Client: A phenylalanine sits amid the small and acidic side chains of this site, on a Streptomyces DUF4097 family beta strand repeat protein.

The target is: MPTIRLIEAFVTLPAGSSLAVVTTSADTTVYGDLARLSVHSVSGDVTAQTVRVLETDTTSGDIAAETVTGELAARSVSGDVQVFSYQGDTANATTVSGDISLSATAQATGFITANSVSGDVHVTGAGHLTPRVHSVSGYALAH

The starting nanobody, numbered sequentially, is: EVQLVESGGGLVQAGGSLRLSCVASGINFDLYNMAWYRQPPGNERDWVATIWKGKTFYADSVKGRFTVSRDNAKNTLYLQMNSLEPEDTATYYCWDRSKNIWGQGTLVTVSS

In silico complex, binder last:
Amino acid sequence: MPTIRLIEAFVTLPAGSSLAVVTTSADTTVYGDLARLSVHSVSGDVTAQTVRVLETDTTSGDIAAETVTGELAARSVSGDVQVFSYQGDTANATTVSGDISLSATAQATGFITANSVSGDVHVTGAGHLTPRVHSVSGYALAH
Amino acid sequence: EVQLVESGGGLVQAGGSLRLSCVASGINFDLYNMAWYRQPPGNERDWVATIWKGKTFYADSVKGRFTVSRDNAKNTLYLQMNSLEPEDTATYYCWDRSKNIWGQGTLVTVSS
């Protein structure tokens, strides 16, 4: 029988670097500031601190970022998408059954689009913008 | 009936520390998705820190100085605030995202 081993990789990069990660089940956790983080995973969670451009695609992994300062492009089937401080100029978040929560600050500009089929969608702090939020069978609210 | 009550605010000199508490009352309270926000005088409410799915998240302005934690046995969320600056002056609120319930707030004043 094959033995399953837990593998952890630790990488140190200069501040403002770009990183692309492809996993199946490994979580990606980033501390510090990145210019770009691109993650493709099946079930691995993505956790980031401050990223200018966050591009993620998961099937069931959750996606969380403290601060996004430029662009958010997040897709998941059943994973949740959470951005606690959105200050960017373009956001697209799409799930099938995962929830989407994006809290914009006064610095946010441009366009926010957040869609789900059955997940709940909440965009807050975007009263100075016209966010486009939709869920086919879940709850969707922007304010 | 769930209520959130913040405490621990007060007047402190710059460089000082305070520990805020948010006690949840009610049956079957869940501290899984809880946050701290603050409202500086005359300004909008800003995100400070969150516990979400067992992980902690912080606004850039407080990172390294503030620590959010919880004590599930006491149904209490904490915010440890160190190296306080006058810009930290605000009313601090805790928020239970799953129930969309806010506390009443506790005032923190940091003097120079």
């Amino acid at each position: 029988m094959p033995t399953i081993r837990l593998i952890e990789a630790f990488v140190t990069l200069p501040a403002g670097s770009s990183l692309a990660v492809v996993t199946t089940s490994a979580d990606t956790t980033v501390y510090g500031d990145l210019a770009r983080l691109s993650v493709h995973s099946v079930s691995g969670d993505v956790t980031a601190q401050t990223v200018r451009v966050l591009e993620t695609d998961t099937t069931s992994g959750d996606i969380a970022a403290e601060t996004v300062t430029g662009e958010l492009a997040a897709r998941s089937v059943s994973g949740d998408v959470q951005v606690f401080s959105y200050q960017g100029d373009t956001a697209n978040a799409t799930t099938v059954s995962g929830d989407i929560s994006l809290s914009a600050t006064a610095q946010a500009t441009g366009f926010i689009t957040a869609n789900s089929v059955s997940g709940d969608v909440h965009v807050t702090g975007a009263g100075h913008l016209t966010p486009r939020v939709h869920s086919v069978s879940g709850y969707a609210l922007a304010h | 009936e769930v209520q959130l009550v913040e405490s621990g605010g007060g007047l402190v000199q710059a460089g000082g520390s305070l520990r805020l508490s948010c006690v949840a009352s009610g049956i079957n309270f869940d501290l899984y998705n809880m946050a701290w926000y603050r409202q500086p005088p005359g300004n909008e409410r800003d995100w400070v820190a969150t516990i979400w799915k067992g992980k902690t998240f912080y606004a850039d302005s407080v990172k390294g100085r503030f620590t959010v934690s919880r004590d599930n046995a006491k149904n209490t969320l904490y915010l440890q605030m160190n190296s306080l600056e006058p810009e930290d002056t605000a009313t601090y609120y805790c928020w239970d995202r799953s129930k969309n319930i806010w506390g009443q707030g506790t005032l923190v004043t940091v003097s120079s």

Consultant: That is the target's Phe84, which meets the binder's Trp47, Thr50, Trp52 and Phe57. Every structure and outcome here, however plausible, is computed rather than measured.

Client: What about N28D+T50S? The binder's Asn28, in CDR1, has no steady contact, and Thr50, in CDR2, rests on Phe84.

Consultant: It ranks better and becomes the baseline. Asp28 stays free, Ser50 keeps Phe84, and Trp52 gains a hydrogen bond to the target's Gln82. Losing a methyl may let Trp52 settle, though neither change is isolated.

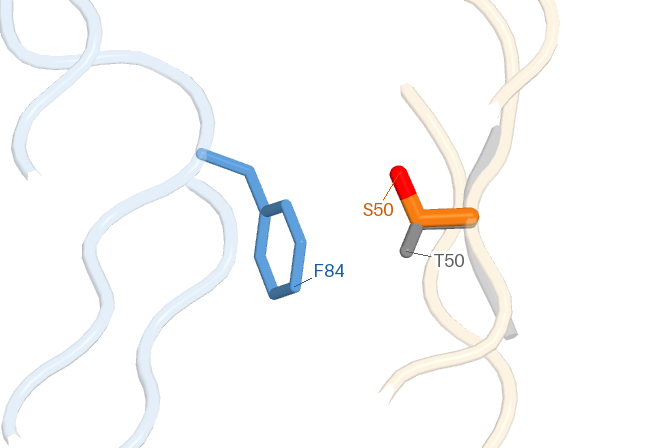
T50S beside Phe84, with the old side chain gray, the new one orange and target residues blue. Dashes in these pictures mark polar contacts in a single prediction; the text goes by what most predictions agree on, which may be fewer bonds.

Client: And S50N+K53N+F57L, all in CDR2? Ser50 touches Phe84, Lys53 forms salt bridges with the target's Asp62 and Asp80, and Phe57 covers its Thr47, Ala64, Glu66 and Phe84.

Consultant: This is predicted to be very damaging. No reliable pose emerges, perhaps because a charge and a ring go together.

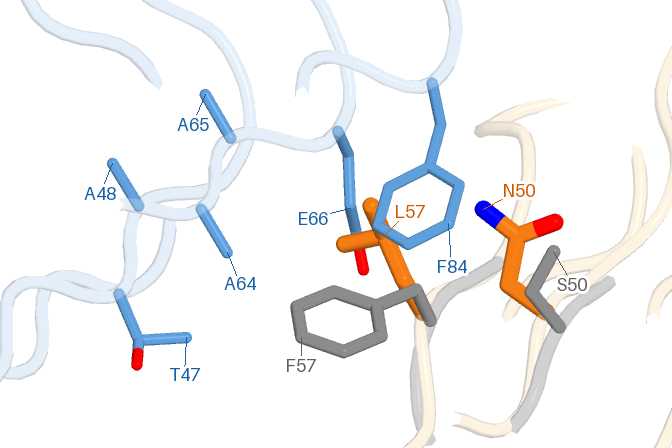
F57L and S50N overlaid on the earlier pose, near target Thr47, Ala64, Glu66 and Phe84.

Client: W52F+Y58T+R97N? In CDR2, Trp52 spans the target's Asp62, Ala64, Asp80, Gln82 and Phe84, and Tyr58's backbone bonds to Glu66. Arg97, in CDR3, hydrogen-bonds to Gln82.

Consultant: The candidate ranks far worse. Thr58 keeps the backbone bond and Asn97 reaches the target's Ser101, but Phe52 loses both aspartates and the Gln82 bond. The indole's breadth and NH probably matter.

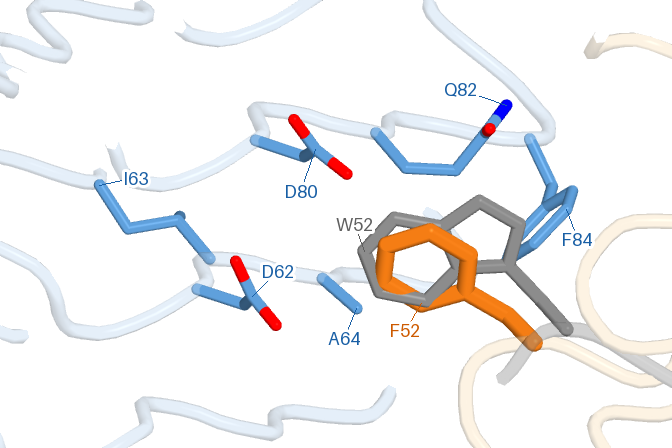
W52F among target Asp62, Ala64, Asp80, Gln82 and Phe84.

Client: F57L+Y58M+R97K alters the ring over Ala64, the residue bonded to Glu66, and Gln82's CDR3 partner. What follows?

Consultant: It is predicted to destabilize the complex greatly. Met58 keeps its bond, but Leu57 misses Thr47 and Ala64. Lys97 pairs with the target's Asp80 and Asp99, while Lys53 loses Asp80 and Trp52 its Gln82 bond. The new salt bridges apparently cannot compensate.

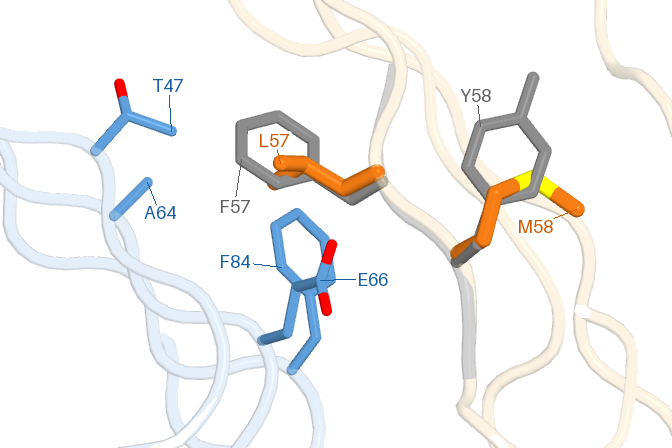
F57L and Y58M near target Thr47, Ala64, Glu66 and Phe84.

Client: Take W52Y+F57Y+R97G, replacing both CDR2 rings on Phe84 and the arginine on Gln82.

Consultant: The predicted damage is large. Tyr57 keeps the old contacts. Tyr52 hydrogen-bonds to Asp80 but loses Asp62 and the Gln82 bond, and Gly97 only grazes the target's His122. Reduced coverage is a plausible cause.

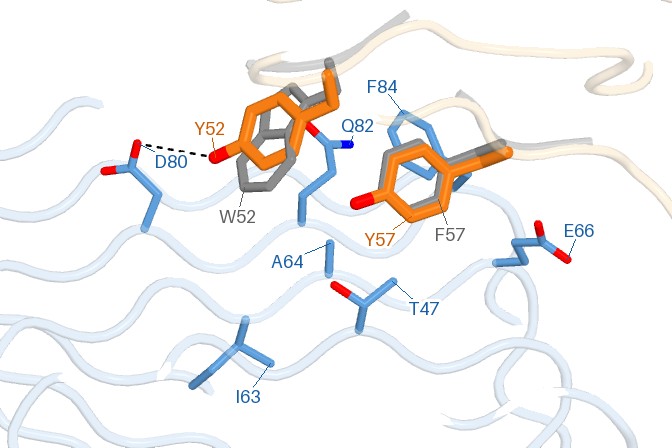
W52Y and F57Y near target Thr47, Ala64, Glu66, Asp80, Gln82 and Phe84.

Client: S50G+K53F, where serine meets Phe84 and lysine meets the aspartates?

Consultant: It ranks much worse, without a trustworthy pose. Phenylalanine offers carboxylates neither charge nor a hydrogen bond, though Gly50 may share the blame.

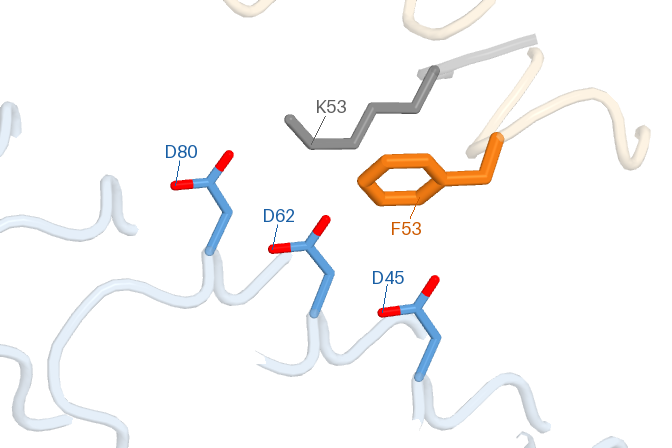
K53F near target Asp45, Asp62 and Asp80.

Client: S50Y+F57Y, then? Both original residues lie against Phe84.

Consultant: That is predicted to be severely damaging, and the placement is uncertain. Tyr57 can sit in the interface, as it does alongside Tyr52, so I suspect crowding by Tyr50.

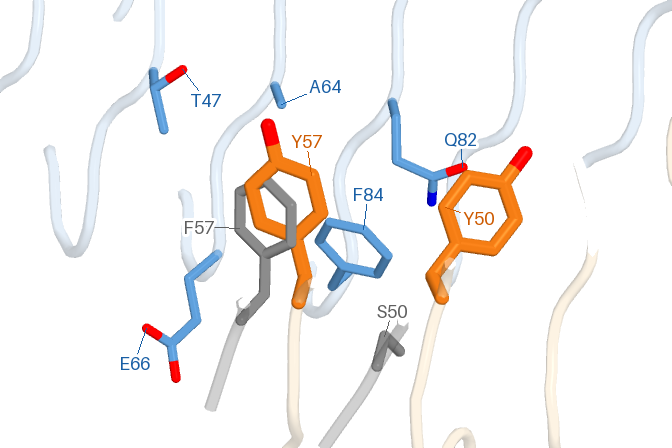
F57Y and S50Y near target Thr47, Ala64, Glu66, Gln82 and Phe84.

Client: How does S50N+F57W+R97N fare, changing those same Phe84 neighbors and the arginine bonded to Gln82?

Consultant: It ranks far worse, with no dependable arrangement to inspect. Enlarging both neighbors might overfill the space around Phe84.

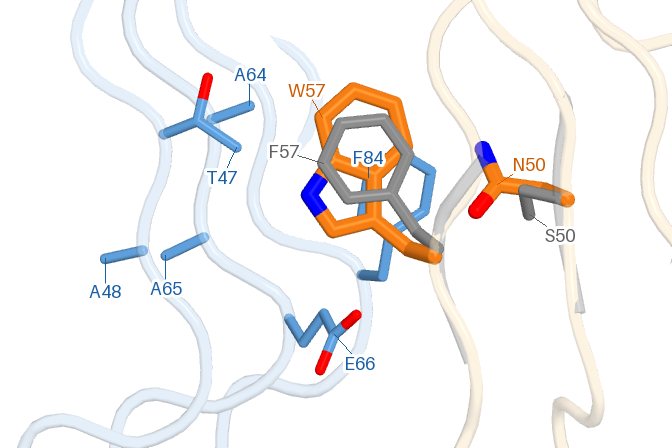
F57W and S50N overlaid on the earlier pose, near target Thr47, Ala64, Glu66 and Phe84.

Client: K53H+Y58S+R97Q? These residues hold the aspartates, Glu66 and Gln82, respectively.

Consultant: It is predicted to be advantageous, giving a new baseline. His53 touches Asp62 and hydrogen-bonds to Asp80, Ser58 keeps the backbone bond, and Gln97 bonds to both Gln82 and Ser101. Neutral polar groups seem to suit here, but the credit cannot be divided.

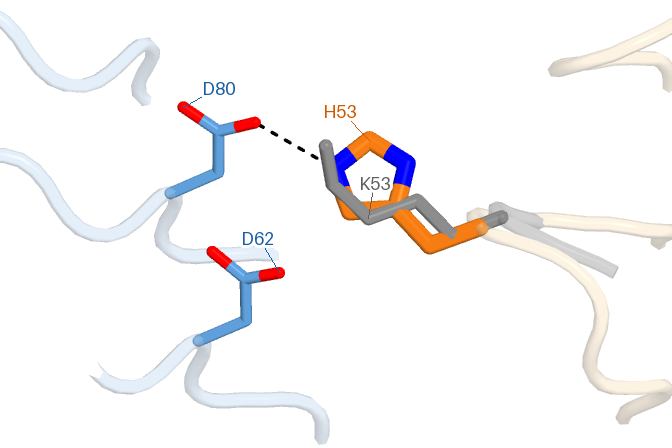
K53H beside target Asp62 and Asp80.

Client: What of H53K+N100D? His53 sits at the aspartates, and Asn100, in CDR3, brushes the target's Leu141.

Consultant: The pair is predicted to be tolerated, ranking about level, so the baseline stays. Lys53 restores the salt bridges and Asp100 still only brushes Leu141. Either histidine or lysine seems to satisfy the acidic patch.

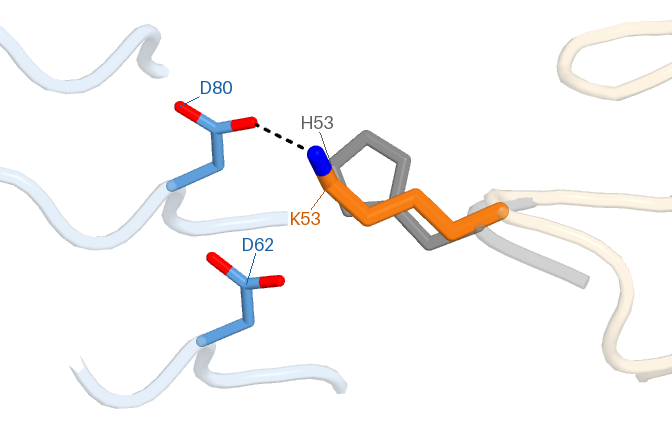
H53K beside target Asp62 and Asp80.

Client: D28N+W52Y+N100D? Asp28 has no steady partner, Trp52 stretches from Asp62 to Phe84, and Asn100 is just within reach of Leu141.

Consultant: The prediction is a strongly destabilized complex. Asn28 stays free and Asp100 meets His122, but Tyr52 loses both aspartates and the Gln82 bond. That shrinking footprint is the likeliest explanation.

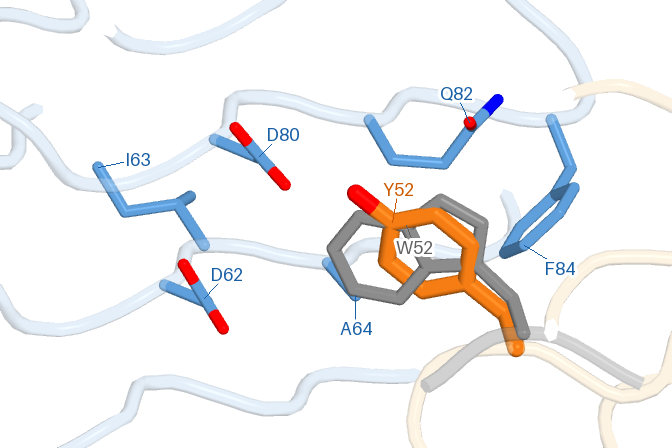
W52Y among target Asp62, Ala64, Asp80, Gln82 and Phe84.

Client: Consider S50F+W52T+H53K, along the stretch facing Phe84, Gln82 and the aspartates.

Consultant: It ranks far worse and yields no credible pose. Lysine is otherwise acceptable at 53, which points to bulk at 50, the missing indole, or both.

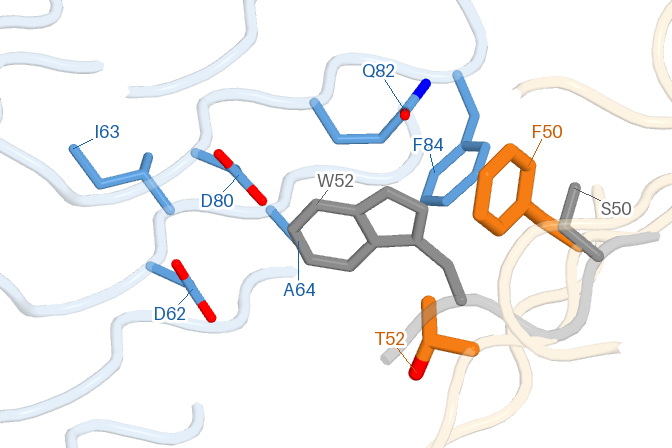
W52T and S50F overlaid on the earlier pose, near target Asp62, Ala64, Asp80, Gln82 and Phe84.

Client: H53F+Q97T? His53 hydrogen-bonds to Asp80, and Gln97 to Gln82 and Ser101.

Consultant: Heavy damage is predicted, and the binding geometry is unresolved. Phe53 cannot replace histidine's bond, and threonine may be too short for glutamine's partners.

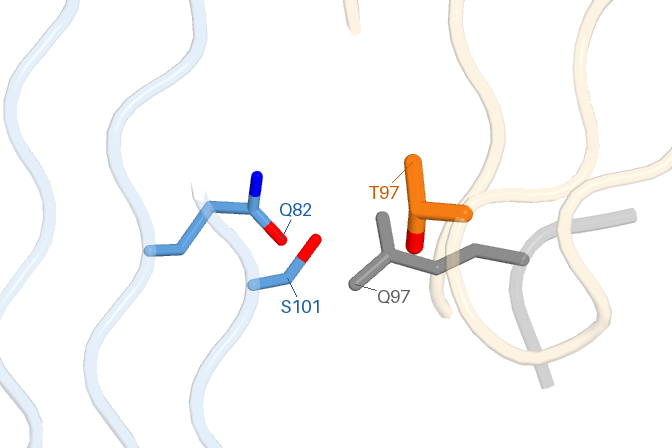
Q97T near target Gln82 and Ser101.

Client: F57L+S58G? Phe57 covers the target's Thr47, Ala64, Glu66 and Phe84, and Ser58's backbone holds Glu66.

Consultant: This candidate ranks much worse. Gly58 keeps the bond, but Leu57 retains only Glu66 and Phe84, and Trp52 loses Asp80 and its Gln82 bond. A flat ring probably braces this region better, although glycine could also loosen it.

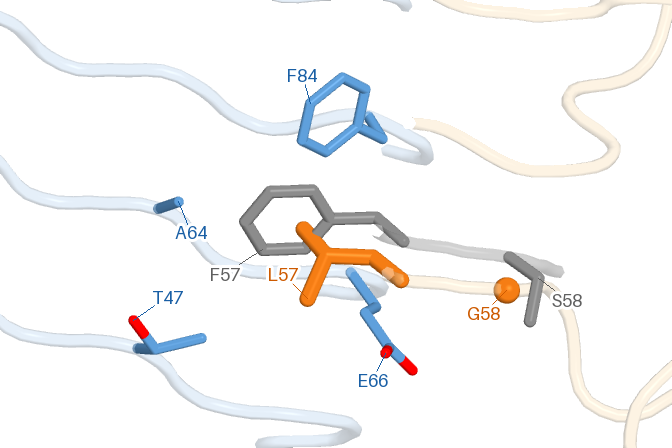
F57L and S58G near target Thr47, Ala64, Glu66 and Phe84.

Client: And D30G+H53K+N100D? Asp30, in CDR1, has no steady contact, His53 meets the aspartates, and Asn100 skims Leu141.

Consultant: It is predicted to stabilize the complex and becomes the baseline. Lys53 bridges both aspartates, Asp100 hydrogen-bonds to the target's His143, and the binder's Asn33 and Trp95 reach Phe84 and Thr124, though contacts with the target's Thr47 and Ser103 lapse. Since H53K+N100D alone ranks level, D30G makes the difference. Gly30 has no steady partner, so the effect is presumably indirect, through loop shape or charge.

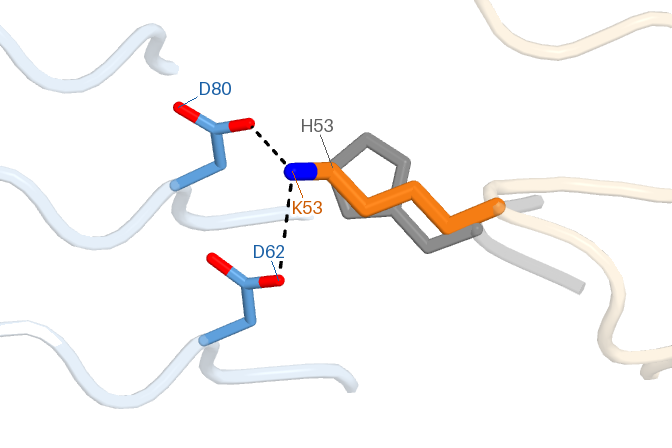
H53K with target Asp62 and Asp80.

Client: S50N+S58R+D100P? The old residues meet Phe84, Glu66 and His143, respectively.

Consultant: It ranks far worse. Asn50 and Arg58 keep their contacts, but Pro100 loses the His143 bond, Trp95 leaves Thr124, and the binder's Asp60 lies close to Glu66. Lost CDR3 contacts and charge repulsion may both contribute.

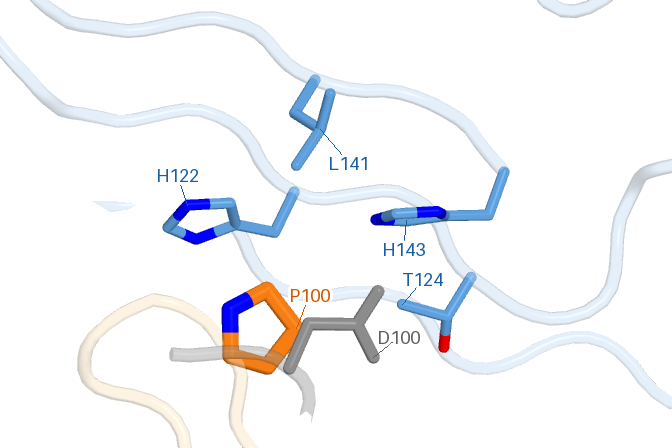
D100P near target His122, Thr124, Leu141 and His143.

Client: Which design is best overall?

Consultant: The one carrying N28D+D30G+T50S+Y58S+R97Q+N100D, which ranks far better than the start and has a confidently predicted interface.

Its sequence is: EVQLVESGGGLVQAGGSLRLSCVASGIDFGLYNMAWYRQPPGNERDWVASIWKGKTFSADSVKGRFTVSRDNAKNTLYLQMNSLEPEDTATYYCWDQSKDIWGQGTLVTVSS

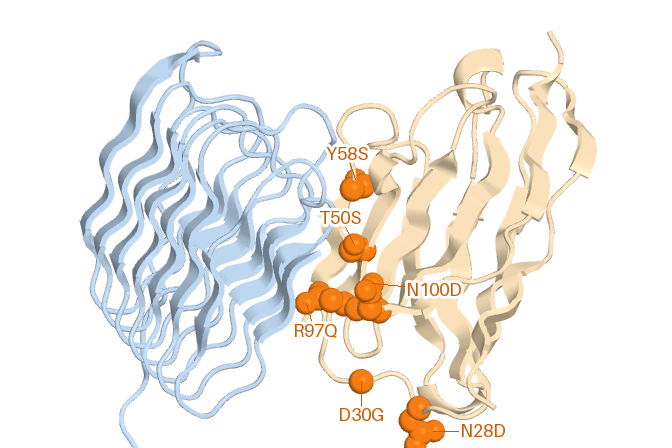
The final complex, with the target pale blue, the binder pale orange and changed side chains as orange spheres.

Client: So what does this target want?

Consultant: The predictions favor the binder's Trp47, Trp52 and Phe57 around the target's Phe84, with a small serine at 50. Position 53 suits lysine or histidine, facing the target's Asp62 and Asp80. The target's Glu66 takes a backbone bond from position 58 and a salt bridge from framework Lys63. In CDR3, Gln97 and Asp100 offer polar partners to the target's Ser101 and His143, while glycine is favored at 30 in CDR1.

They disfavor smaller residues at 52, leucine at 57, bulk at 50 and phenylalanine at 53, although each of those warnings rests on combined changes.